Client: The target is an acyltransferase from Alteromonadales, an enzyme of the kind that transfers acyl groups between molecules, and this sequence may be one domain of it. The binder is a nanobody. Both chains are numbered sequentially from the first residue shown.
Target sequence: MIHYLVLVKRLLQKVFNSFLVRENCIKKNILISKGFNKSRKNTIRLVGSNIYFGKNCHVGANVTVSSFVMVASNVSFVGSDHDISNPDEVMFYSGRAEMRDIFLEDNVWIGHGAIVMDGVSVLEGSVVAAGSVVTKTFPKYSIIGGNPAKLIRSRL
Starting nanobody: QVQLVESGGGLVQAGGSLRLSCAASGFALSRVSVHWYRQAPGKEREWVAAISKDGARTHYADSVKGRFTISRDNAKNTVYLQMNSLKPEDTAVYYCNVVLPITPLLPKEYWGQGTQVTVSA

This is the structural model for those sequences.
């Protein structure tokens, strides 16, 4: 009985998530936990399958996600906001910098509470340690951590 | 008026090559990432490749890695898909796709009409 109820719950959640992200979450095995939030100006593309988002993830940049990607809870994808290039202009009224894309390649794990900046790709097989602030792209199969994040070691 | 026009499709034998073009008008392609999708008869649309707006990063579906190359020519406002070592399973209508922030509140997705690629055994 309990196993059946869990399976029904996950199916219903995938139906809801399919409308949320405009993808077939049942067919692609995509599960998005509570509190998922995307800025209206940004696009999320779930182009792969077997994708998981933990609770309270925030999408504030344009993000494309490939297959076998695990995003833990409280992860934020952060885009450029206000233009800071003119010190004589009040930033509250400044224009916005051009957004850059984030790409999560296959077999990526983003740790709890990590922040990924726009323009960053997390390449195949890489792990982002919990709480990291990722400001640049590292080689495939990297373990990445810190603020700003650095290469801890290769998995290869 | 925003428009995307794909071209370069055709009939080719297995092992052959084609280069697809996606030409944009009404906006600068250099401001957006560009995605290629394909749809075979009776199948769902499948993502194929993406290129970042500055061209520095490219990404590919596993089924096409090593055979397809996405590139951009911002002077011609065009993105290309070079398809080598074509297989019958690559037969599909190919579409380019962008998302533009028409307003600060709402992005708008644009698709081209598509170009047919047919790969014979």
């Amino acid at each position: 009985m309990i196993h059946y109820l869990v399976l029904v719950k996950r199916l219903l959640q995938k139906v809801f998530n399919s409308f949320l992200v405009r993808e077939n979450c049942i067919k692609k095995n995509i599960l998005i936990s509570k509190g998922f939030n995307k800025s209206r100006k940004n696009t999320i593309r779930l182009v792969g399958s077997n994708i998981y988002f933990g609770k309270n993830c925030h999408v504030g940049a344009n993000v494309t996600v490939s297959s076998f990607v695990m995003v833990a809870s409280n992860v934020s994808f952060v885009g450029s906001d206000h233009d800071i290039s003119n010190p004589d202009e009040v930033m509250f009224y400044s224009g916005r910098a051009e957004m850059r894309d984030i790409f999560l390649e296959d077999n990526v794990w983003i740790g709890h509470g990590a922040i990924v900046m726009d323009g960053v790709s997390v390449l195949e097989g890489s792990v982002v340690a919990a709480g990291s602030v990722v400001t640049k792209t590292f080689p495939k199969y990297s373990i990445i951590g810190g603020n700003p994040a650095k290469l801890i070691r290769s998995r290869l | 008026q925003v428009q995307l026009v794909e071209s370069g499709g055709g009939l080719v034998q297995a092992g052959g090559s084609l280069r697809l073009s996606c030409a944009a008008s009404g906006f600068a392609l250099s401001r957006v990432s560009v995605h290629w999708y394909r749809q075979a008869p009776g199948k769902e649309r499948e993502w194929v490749a993406a290129i970042s707006k500055d061209g520095a990063r490219t990404h590919y579906a596993d089924s096409v890695k090593g055979r397809f190359t996405i590139s951009r020519d911002n002077a011609k406002n065009t993105v290309y898909l070079q398809m080598n070592s074509l297989k019958p399973e690559d037969t599909a209508v190919y579409y380019c796709n962008v998302v533009l922030p028409i307003t600060p509140l709402l992005p708008k997705e644009y698709w081209g009409q598509g170009t047919q690629v047919t790969v014979s055994a």
What does the binding site look like?

Consultant: It is mostly loops, with some strand, and it is strongly charged. On the target, Arg40, Lys41, Arg45, Arg96 and Arg100 supply positive charge, while Glu98, Asp101, Glu105 and Asp106 supply negative charge. Phe103 and Val47 offer greasy surface. In the starting model, the binder's Arg31 and Lys53 form salt bridges with Glu98, Asn97 hydrogen-bonds to Arg45, Trp47 packs against Val47 and Phe103, and His59 meets Phe103 and Glu105. All of this is computed, not measured: a structure prediction model supplies the poses, and each mutation's effect comes from comparing how it rates the interfaces. Whether any of these designs binds in reality is unknown.

Client: The first trial combines two CDR3 mutations, Ile102 to Val and Pro107 to Arg. Is the double variant a stronger binder than the running best, which is still the starting design?

Consultant: No, it is predicted to be weaker, so the start stays the reference. Ile102 has no steady target contact, while Pro107 rests against the target's Lys41. The variant has no reliable pose to inspect. One plausible reason is that Arg107 brings positive charge to a patch that is already positive, but the two mutations aren't separated here.

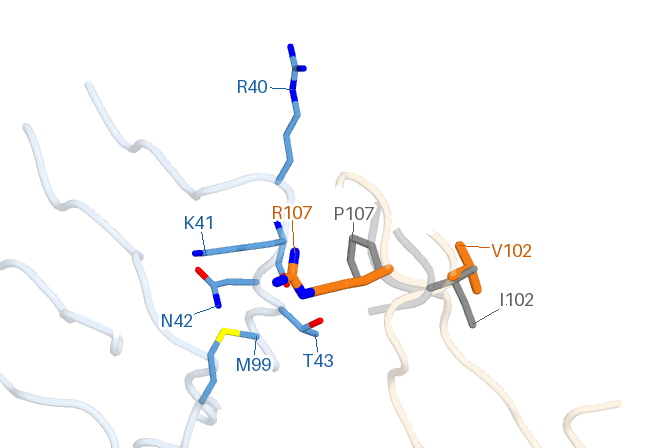
Ile102 to Val and Pro107 to Arg, near target residues Arg40, Lys41, Asn42, Thr43 and Met99; the old side chains are gray, the new ones orange and the target's residues blue. The close-ups each come from a single predicted structure, whose polar contacts are dashed; the description keeps to bonds found in a majority of the models.

Client: Next is Asn97 to Leu, also in CDR3. Say whether it raises binding.

Consultant: It doesn't; it lowers predicted binding by a large margin, and the start is kept. Asn97 hydrogen-bonds to the target's Arg45. Leu has a nonpolar side chain that cannot replace that bond, which probably accounts for much of the loss, though the variant's own pose is too uncertain to confirm it.

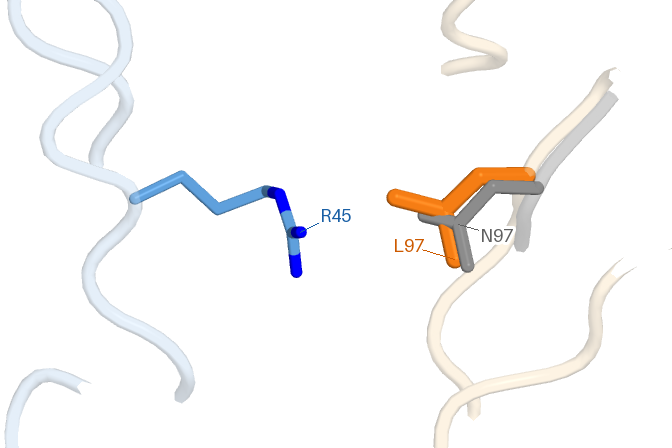
Asn97 to Leu, beside target residue Arg45.

Client: Now Pro101 to Arg together with Pro107 to Gly. Will the target be bound less tightly after this pair?

Consultant: No, more tightly, according to the prediction, and both mutations are carried forward. Pro101 had no steady contact; Arg101 packs against the target's Met99, despite sitting near the like-charged Lys41. Gly107 gives up Pro107's packing on Lys41 and forms a backbone-to-backbone hydrogen bond with Arg40. Elsewhere, Glu44 loses its salt bridge with Lys27. The new CDR3 contacts may outweigh that, but the trial can't say which mutation matters more.

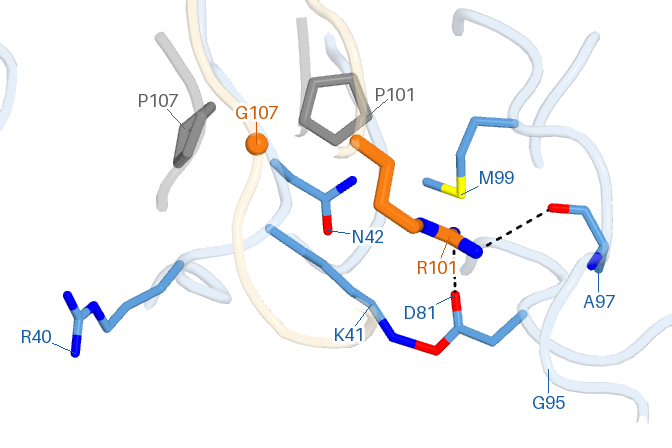
Pro101 to Arg and Pro107 to Gly, with target residues Arg40, Lys41, Asn42, Asp81, Gly95, Ala97 and Met99.

Client: Back to position 97. Imagine a version that differs from the running best only by Asn97 to Gly. How would its affinity for the target compare?

Consultant: Much lower than the reference, by prediction, so Asn97 stays. Gly has no side chain to hydrogen-bond with the target's Arg45. Leu97 shares that shortcoming despite its bulk, so the lost polar group is the likelier common cause. Again, the variant's pose is not dependable.

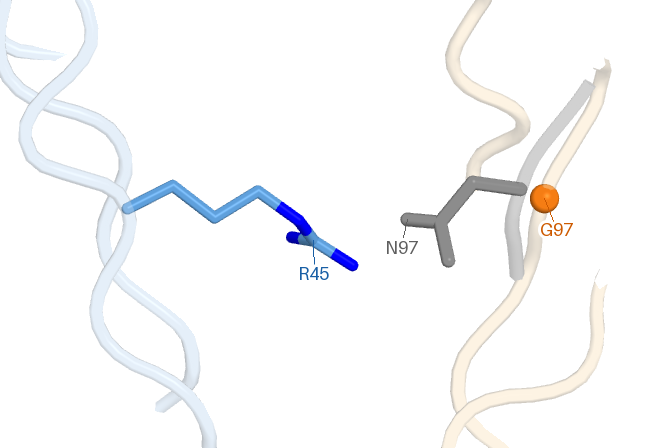
Asn97 to Gly, beside target residue Arg45.

Client: Pro104 to Asp is another CDR3 trial. Tell me plainly whether it helps or harms binding.

Consultant: Neither, really; predicted binding is about the same, and the mutation isn't carried forward. Pro104 only grazes the target's Lys41, and Asp104 only grazes Lys41 and Arg96. A negative charge should suit those two residues, but contact this light probably gives it little to work with.

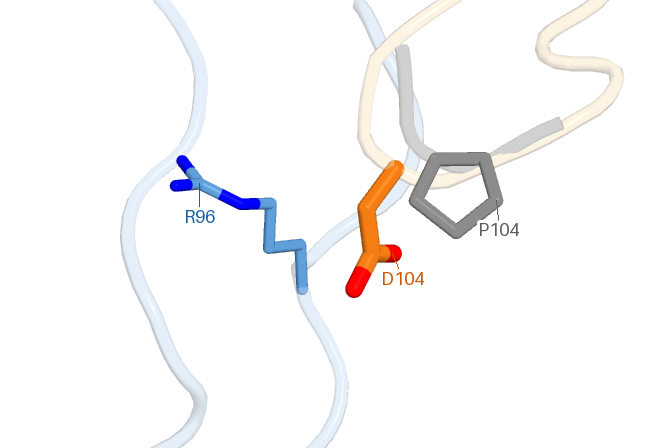
Pro104 to Asp, near target residue Arg96.

Client: The next trial pairs Val98 to Met with Leu106 to Ile. Is the variant a stronger binder than the running best?

Consultant: No, the two are predicted to be roughly equivalent, and the running best is unchanged. Met98 brushes the target's Arg45 just as Val98 did. Ile106 packs on Arg40, where Leu106 made only slight contact, while Lys53 loses its salt bridge with Glu98. Both mutations trade one nonpolar side chain for another, which fits a flat result.

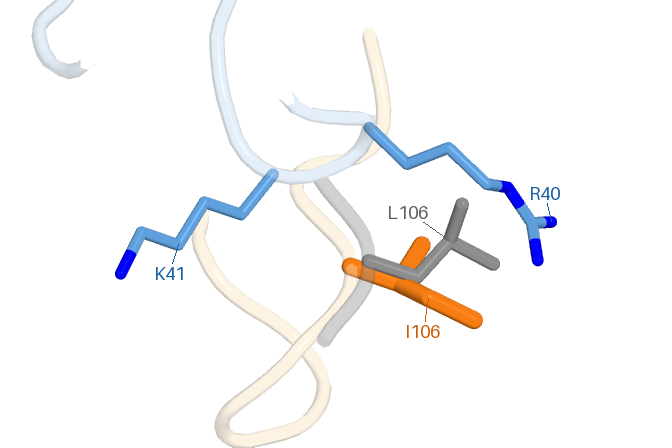
Leu106 to Ile, from the trial that also carries Val98 to Met, with target residues Arg40 and Lys41.

Client: Moving to CDR2, say whether Ala50 to Val raises binding.

Consultant: It doesn't; predicted binding is flat, and Ala50 remains. Val50 packs on the target's Phe103, which Ala50 hardly reached, and Arg57 gains contacts with Phe103 and the backbone of Asp101. Against that, Ser33 no longer packs on Asp101. The contacts don't fully explain why the gains add nothing.

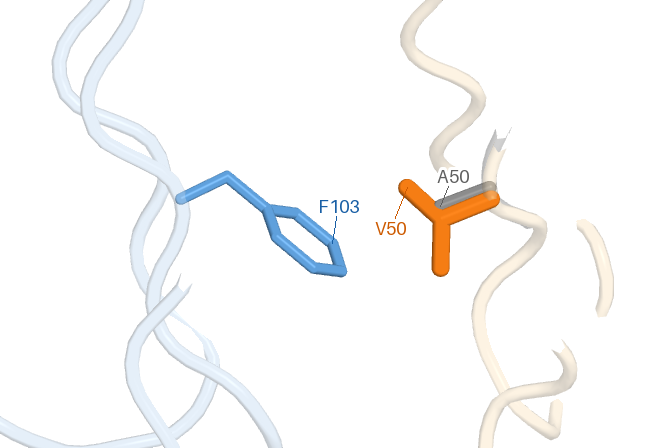
Ala50 to Val, facing target residue Phe103.

Client: Will the target be bound less tightly after Arg57 to Lys, also in CDR2?

Consultant: No, about equally tightly, by prediction, and Arg57 is retained. Both side chains pack on the target's Thr137, and Lys57 adds a hydrogen bond to the backbone of Gly119. The positive charge is preserved, which may be why little changes.

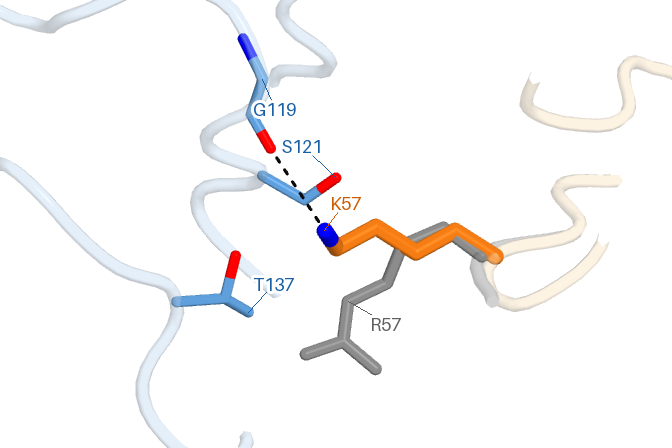
Arg57 to Lys, with target residues Gly119, Ser121 and Thr137.

Client: Imagine a version that differs from the running best only by Val98 to Met, without the change at 106. How would its affinity compare?

Consultant: Comparable, as modelled, so Val98 stays. Either residue makes only marginal contact with the target's Arg45, so the swap probably has little to act on. The earlier pair was also flat, so nothing suggests a large effect from Ile106 either.

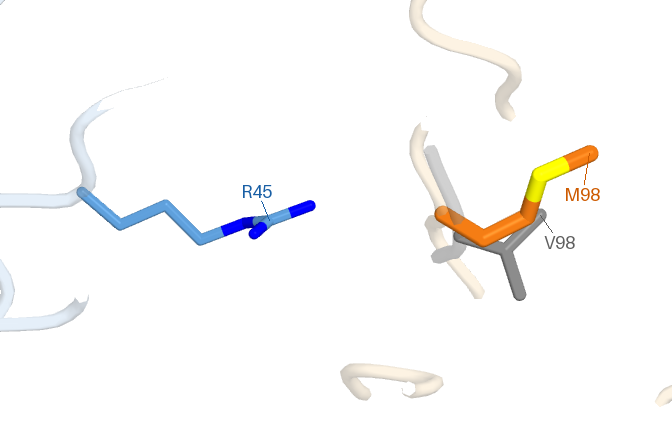
Val98 to Met, near target residue Arg45.

Client: Leu105 to His, in CDR3: does it help or harm binding?

Consultant: It helps, by prediction, and His105 joins the running best. Leu105 only skims the target's Arg40 and Lys41. With His105, the backbone there forms a hydrogen bond with the backbone of Lys41. A polar aromatic ring may also suit this charged surface better than a greasy chain, though the modelled bond doesn't involve the side chain.

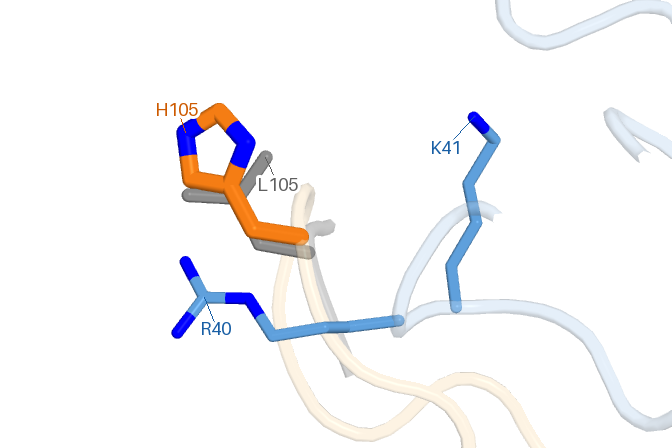
Leu105 to His, with target residues Arg40 and Lys41.

Client: Position 101 comes up again, as Arg101 to Phe. Is that variant a stronger binder than the running best?

Consultant: No, weaker, the model predicts, so Arg101 stays. Its side chain hydrogen-bonds to the backbone of the target's Arg96 and Ala97 and packs on Arg96 and Met99. Phe101 packs more widely, touching Lys41, Ser80, Arg96 and Met99, but its nonpolar side chain can't make those hydrogen bonds. Their loss is a reasonable explanation.

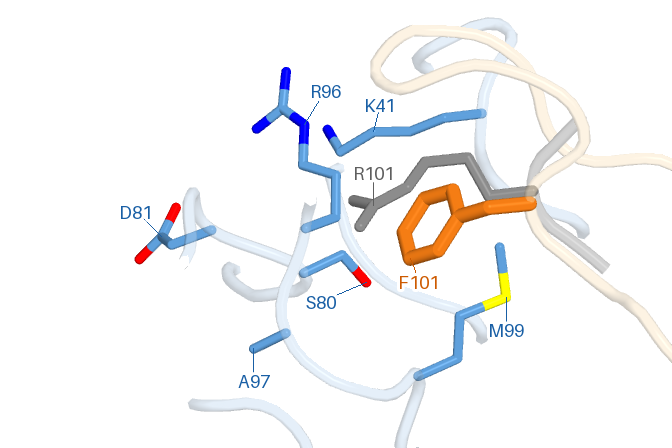
Arg101 to Phe, with target residues Lys41, Ser80, Asp81, Arg96, Ala97 and Met99.

Client: The next trial joins Leu100 to Phe with Arg101 to Gly. Say whether the pair raises binding.

Consultant: It doesn't; it lowers predicted binding by a large margin, and neither mutation is kept. Gly101 removes the side chain that hydrogen-bonds and packs against the target, which likely contributes. Leu100 only grazes Met99. The variant lacks a trustworthy pose, and Phe100's share is unresolved.

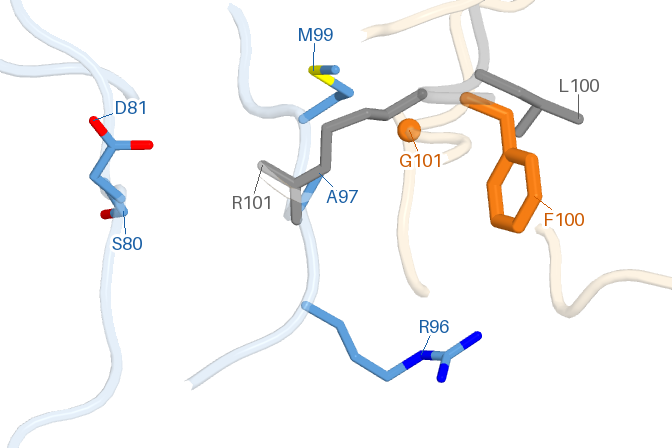
Leu100 to Phe and Arg101 to Gly, with target residues Ser80, Asp81, Arg96, Ala97 and Met99.

Client: In CDR1, Arg31 to Gly comes with Ser33 to Arg. Will the target be bound less tightly?

Consultant: Yes, far less tightly, by prediction, so Arg31 and Ser33 remain. Arg31 forms a salt bridge with the target's Glu98, and Ser33 packs on Asp101. Gly31 discards the charge that pairs with Glu98, a likely part of the loss. How much Arg33 adds can't be told, and the pose is unreliable.

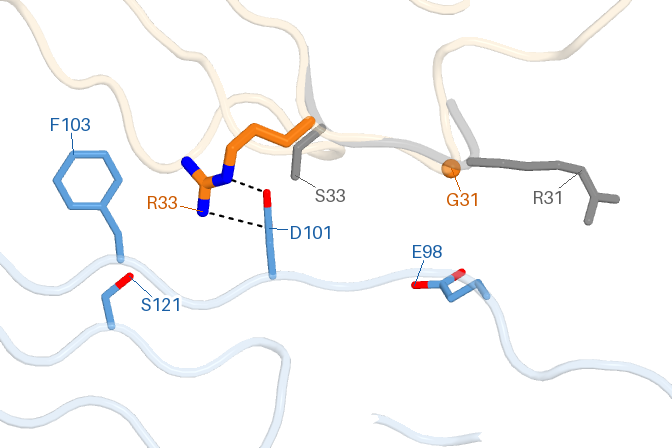
Arg31 to Gly and Ser33 to Arg, with target residues Glu98, Asp101, Phe103 and Ser121.

Client: Imagine a version that differs from the running best only by Lys53 to Asp, in CDR2. How would its affinity compare?

Consultant: Higher than the reference, by prediction, and Asp53 is carried forward. Both Lys53 and Asp53 pack on the target's Arg100. Lys53 repeats Arg100's positive charge, whereas Asp53 opposes it, which probably favors the change. Val32 also packs on Glu98, and the backbone of Arg101 hydrogen-bonds to Glu98.

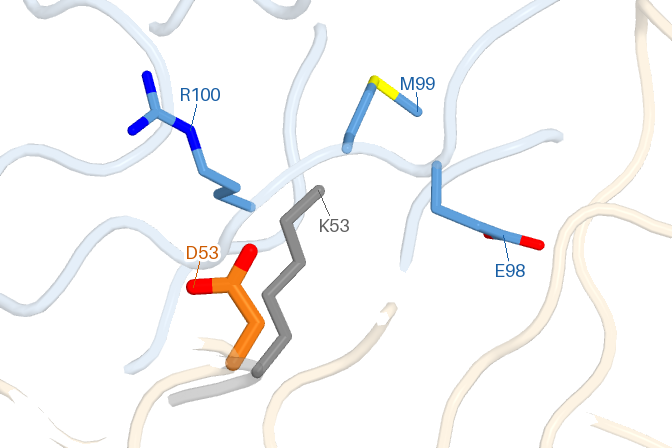
Lys53 to Asp, with target residues Glu98, Met99 and Arg100.

Client: Now Leu100 to Phe with Gly107 to Pro, which restores the starting residue at 107. Does the pair help or harm binding?

Consultant: It harms it, by prediction, and the running best is unchanged. Phe100 finds no steady contact. Pro107 packs on the target's Lys41 again, but the backbone bond between Gly107 and Arg40 disappears, as does Leu106's packing on Arg40. Those losses may explain the drop, though the two mutations can't be separated.

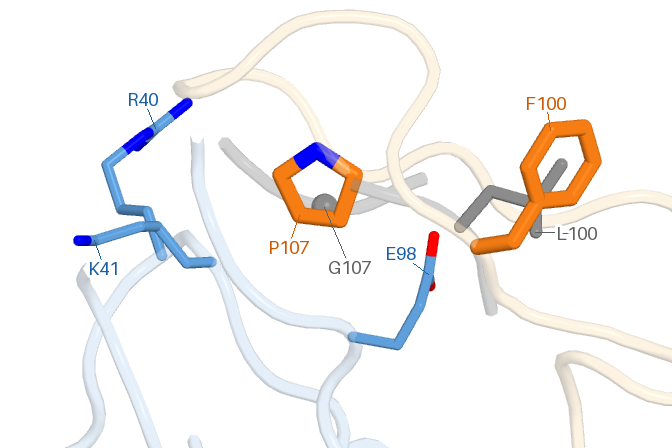
Leu100 to Phe and Gly107 to Pro, with target residues Arg40, Lys41 and Glu98.

Client: Ile102 to Val returns, this time with His105 to Tyr. Is this variant a stronger binder than the running best?

Consultant: Yes, stronger, by prediction, and both mutations are adopted. Val102, like Ile102, has no steady contact. Tyr105 lightly touches the target's Arg40, Lys41 and Arg96, the last being new. An aromatic ring with a polar group plausibly suits those positive side chains, but the contacts are slight and the pair isn't split. Some contacts with Glu98 are lost.

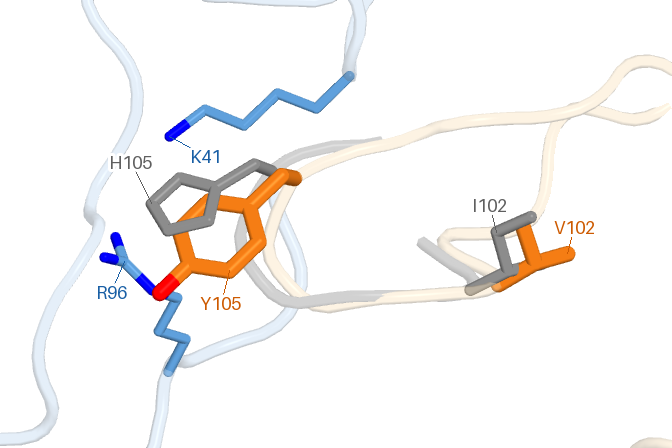
Ile102 to Val and His105 to Tyr, with target residues Lys41 and Arg96.

Client: So which design stands best overall, and what does it carry?

Consultant: The one from that trial. It differs from the start by Lys53 to Asp, Pro101 to Arg, Ile102 to Val, Leu105 to Tyr and Pro107 to Gly, and its predicted improvement over the start is large.
Best design: QVQLVESGGGLVQAGGSLRLSCAASGFALSRVSVHWYRQAPGKEREWVAAISDDGARTHYADSVKGRFTISRDNAKNTVYLQMNSLKPEDTAVYYCNVVLRVTPYLGKEYWGQGTQVTVSA

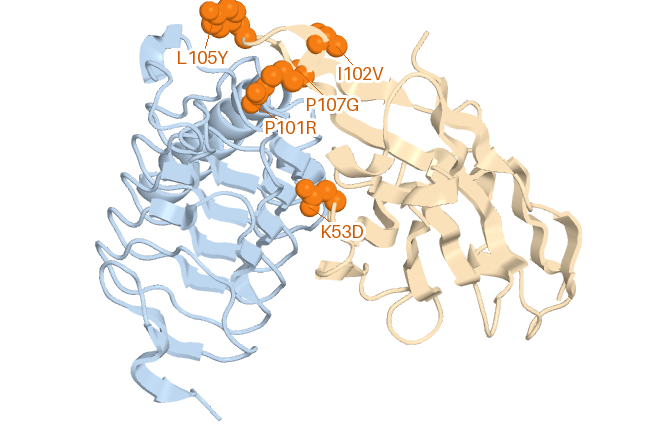
The whole final complex, with the target in pale blue, the binder in pale orange and the side chains that differ from the start as orange spheres.

Client: What, then, does this target want from a binder?

Consultant: The predictions favor polar and charged side chains matched to its charged loops. At 97, keep Asn for the target's Arg45; Leu and Gly both cost a great deal. At 101, favor Arg, which can pack and hydrogen-bond around Arg96, Ala97 and Met99; Phe alone is worse, and Gly is much worse alongside Phe100. At 53, facing Arg100, Asp is favored over Lys.

At 105, near Arg40 and Lys41, His improves on Leu, and Tyr does better still, though only when tested with Val102. At 107, Gly looks preferable to Pro or Arg, but every comparison there involves a second mutation. Arg31 and Ser33 are best left together, since replacing both is very costly and Arg31 pairs with Glu98.

Positions 50, 57, 98 and 104 tolerate the single changes tried, so they offer less leverage. Avoid removing a polar side chain that already bonds to the target, and be wary of adding positive charge beside Arg40 and Lys41 unless, like Arg101, it finds partners nearby. Extra greasy packing is no substitute: Phe101 gains surface contact and still loses ground in the predictions.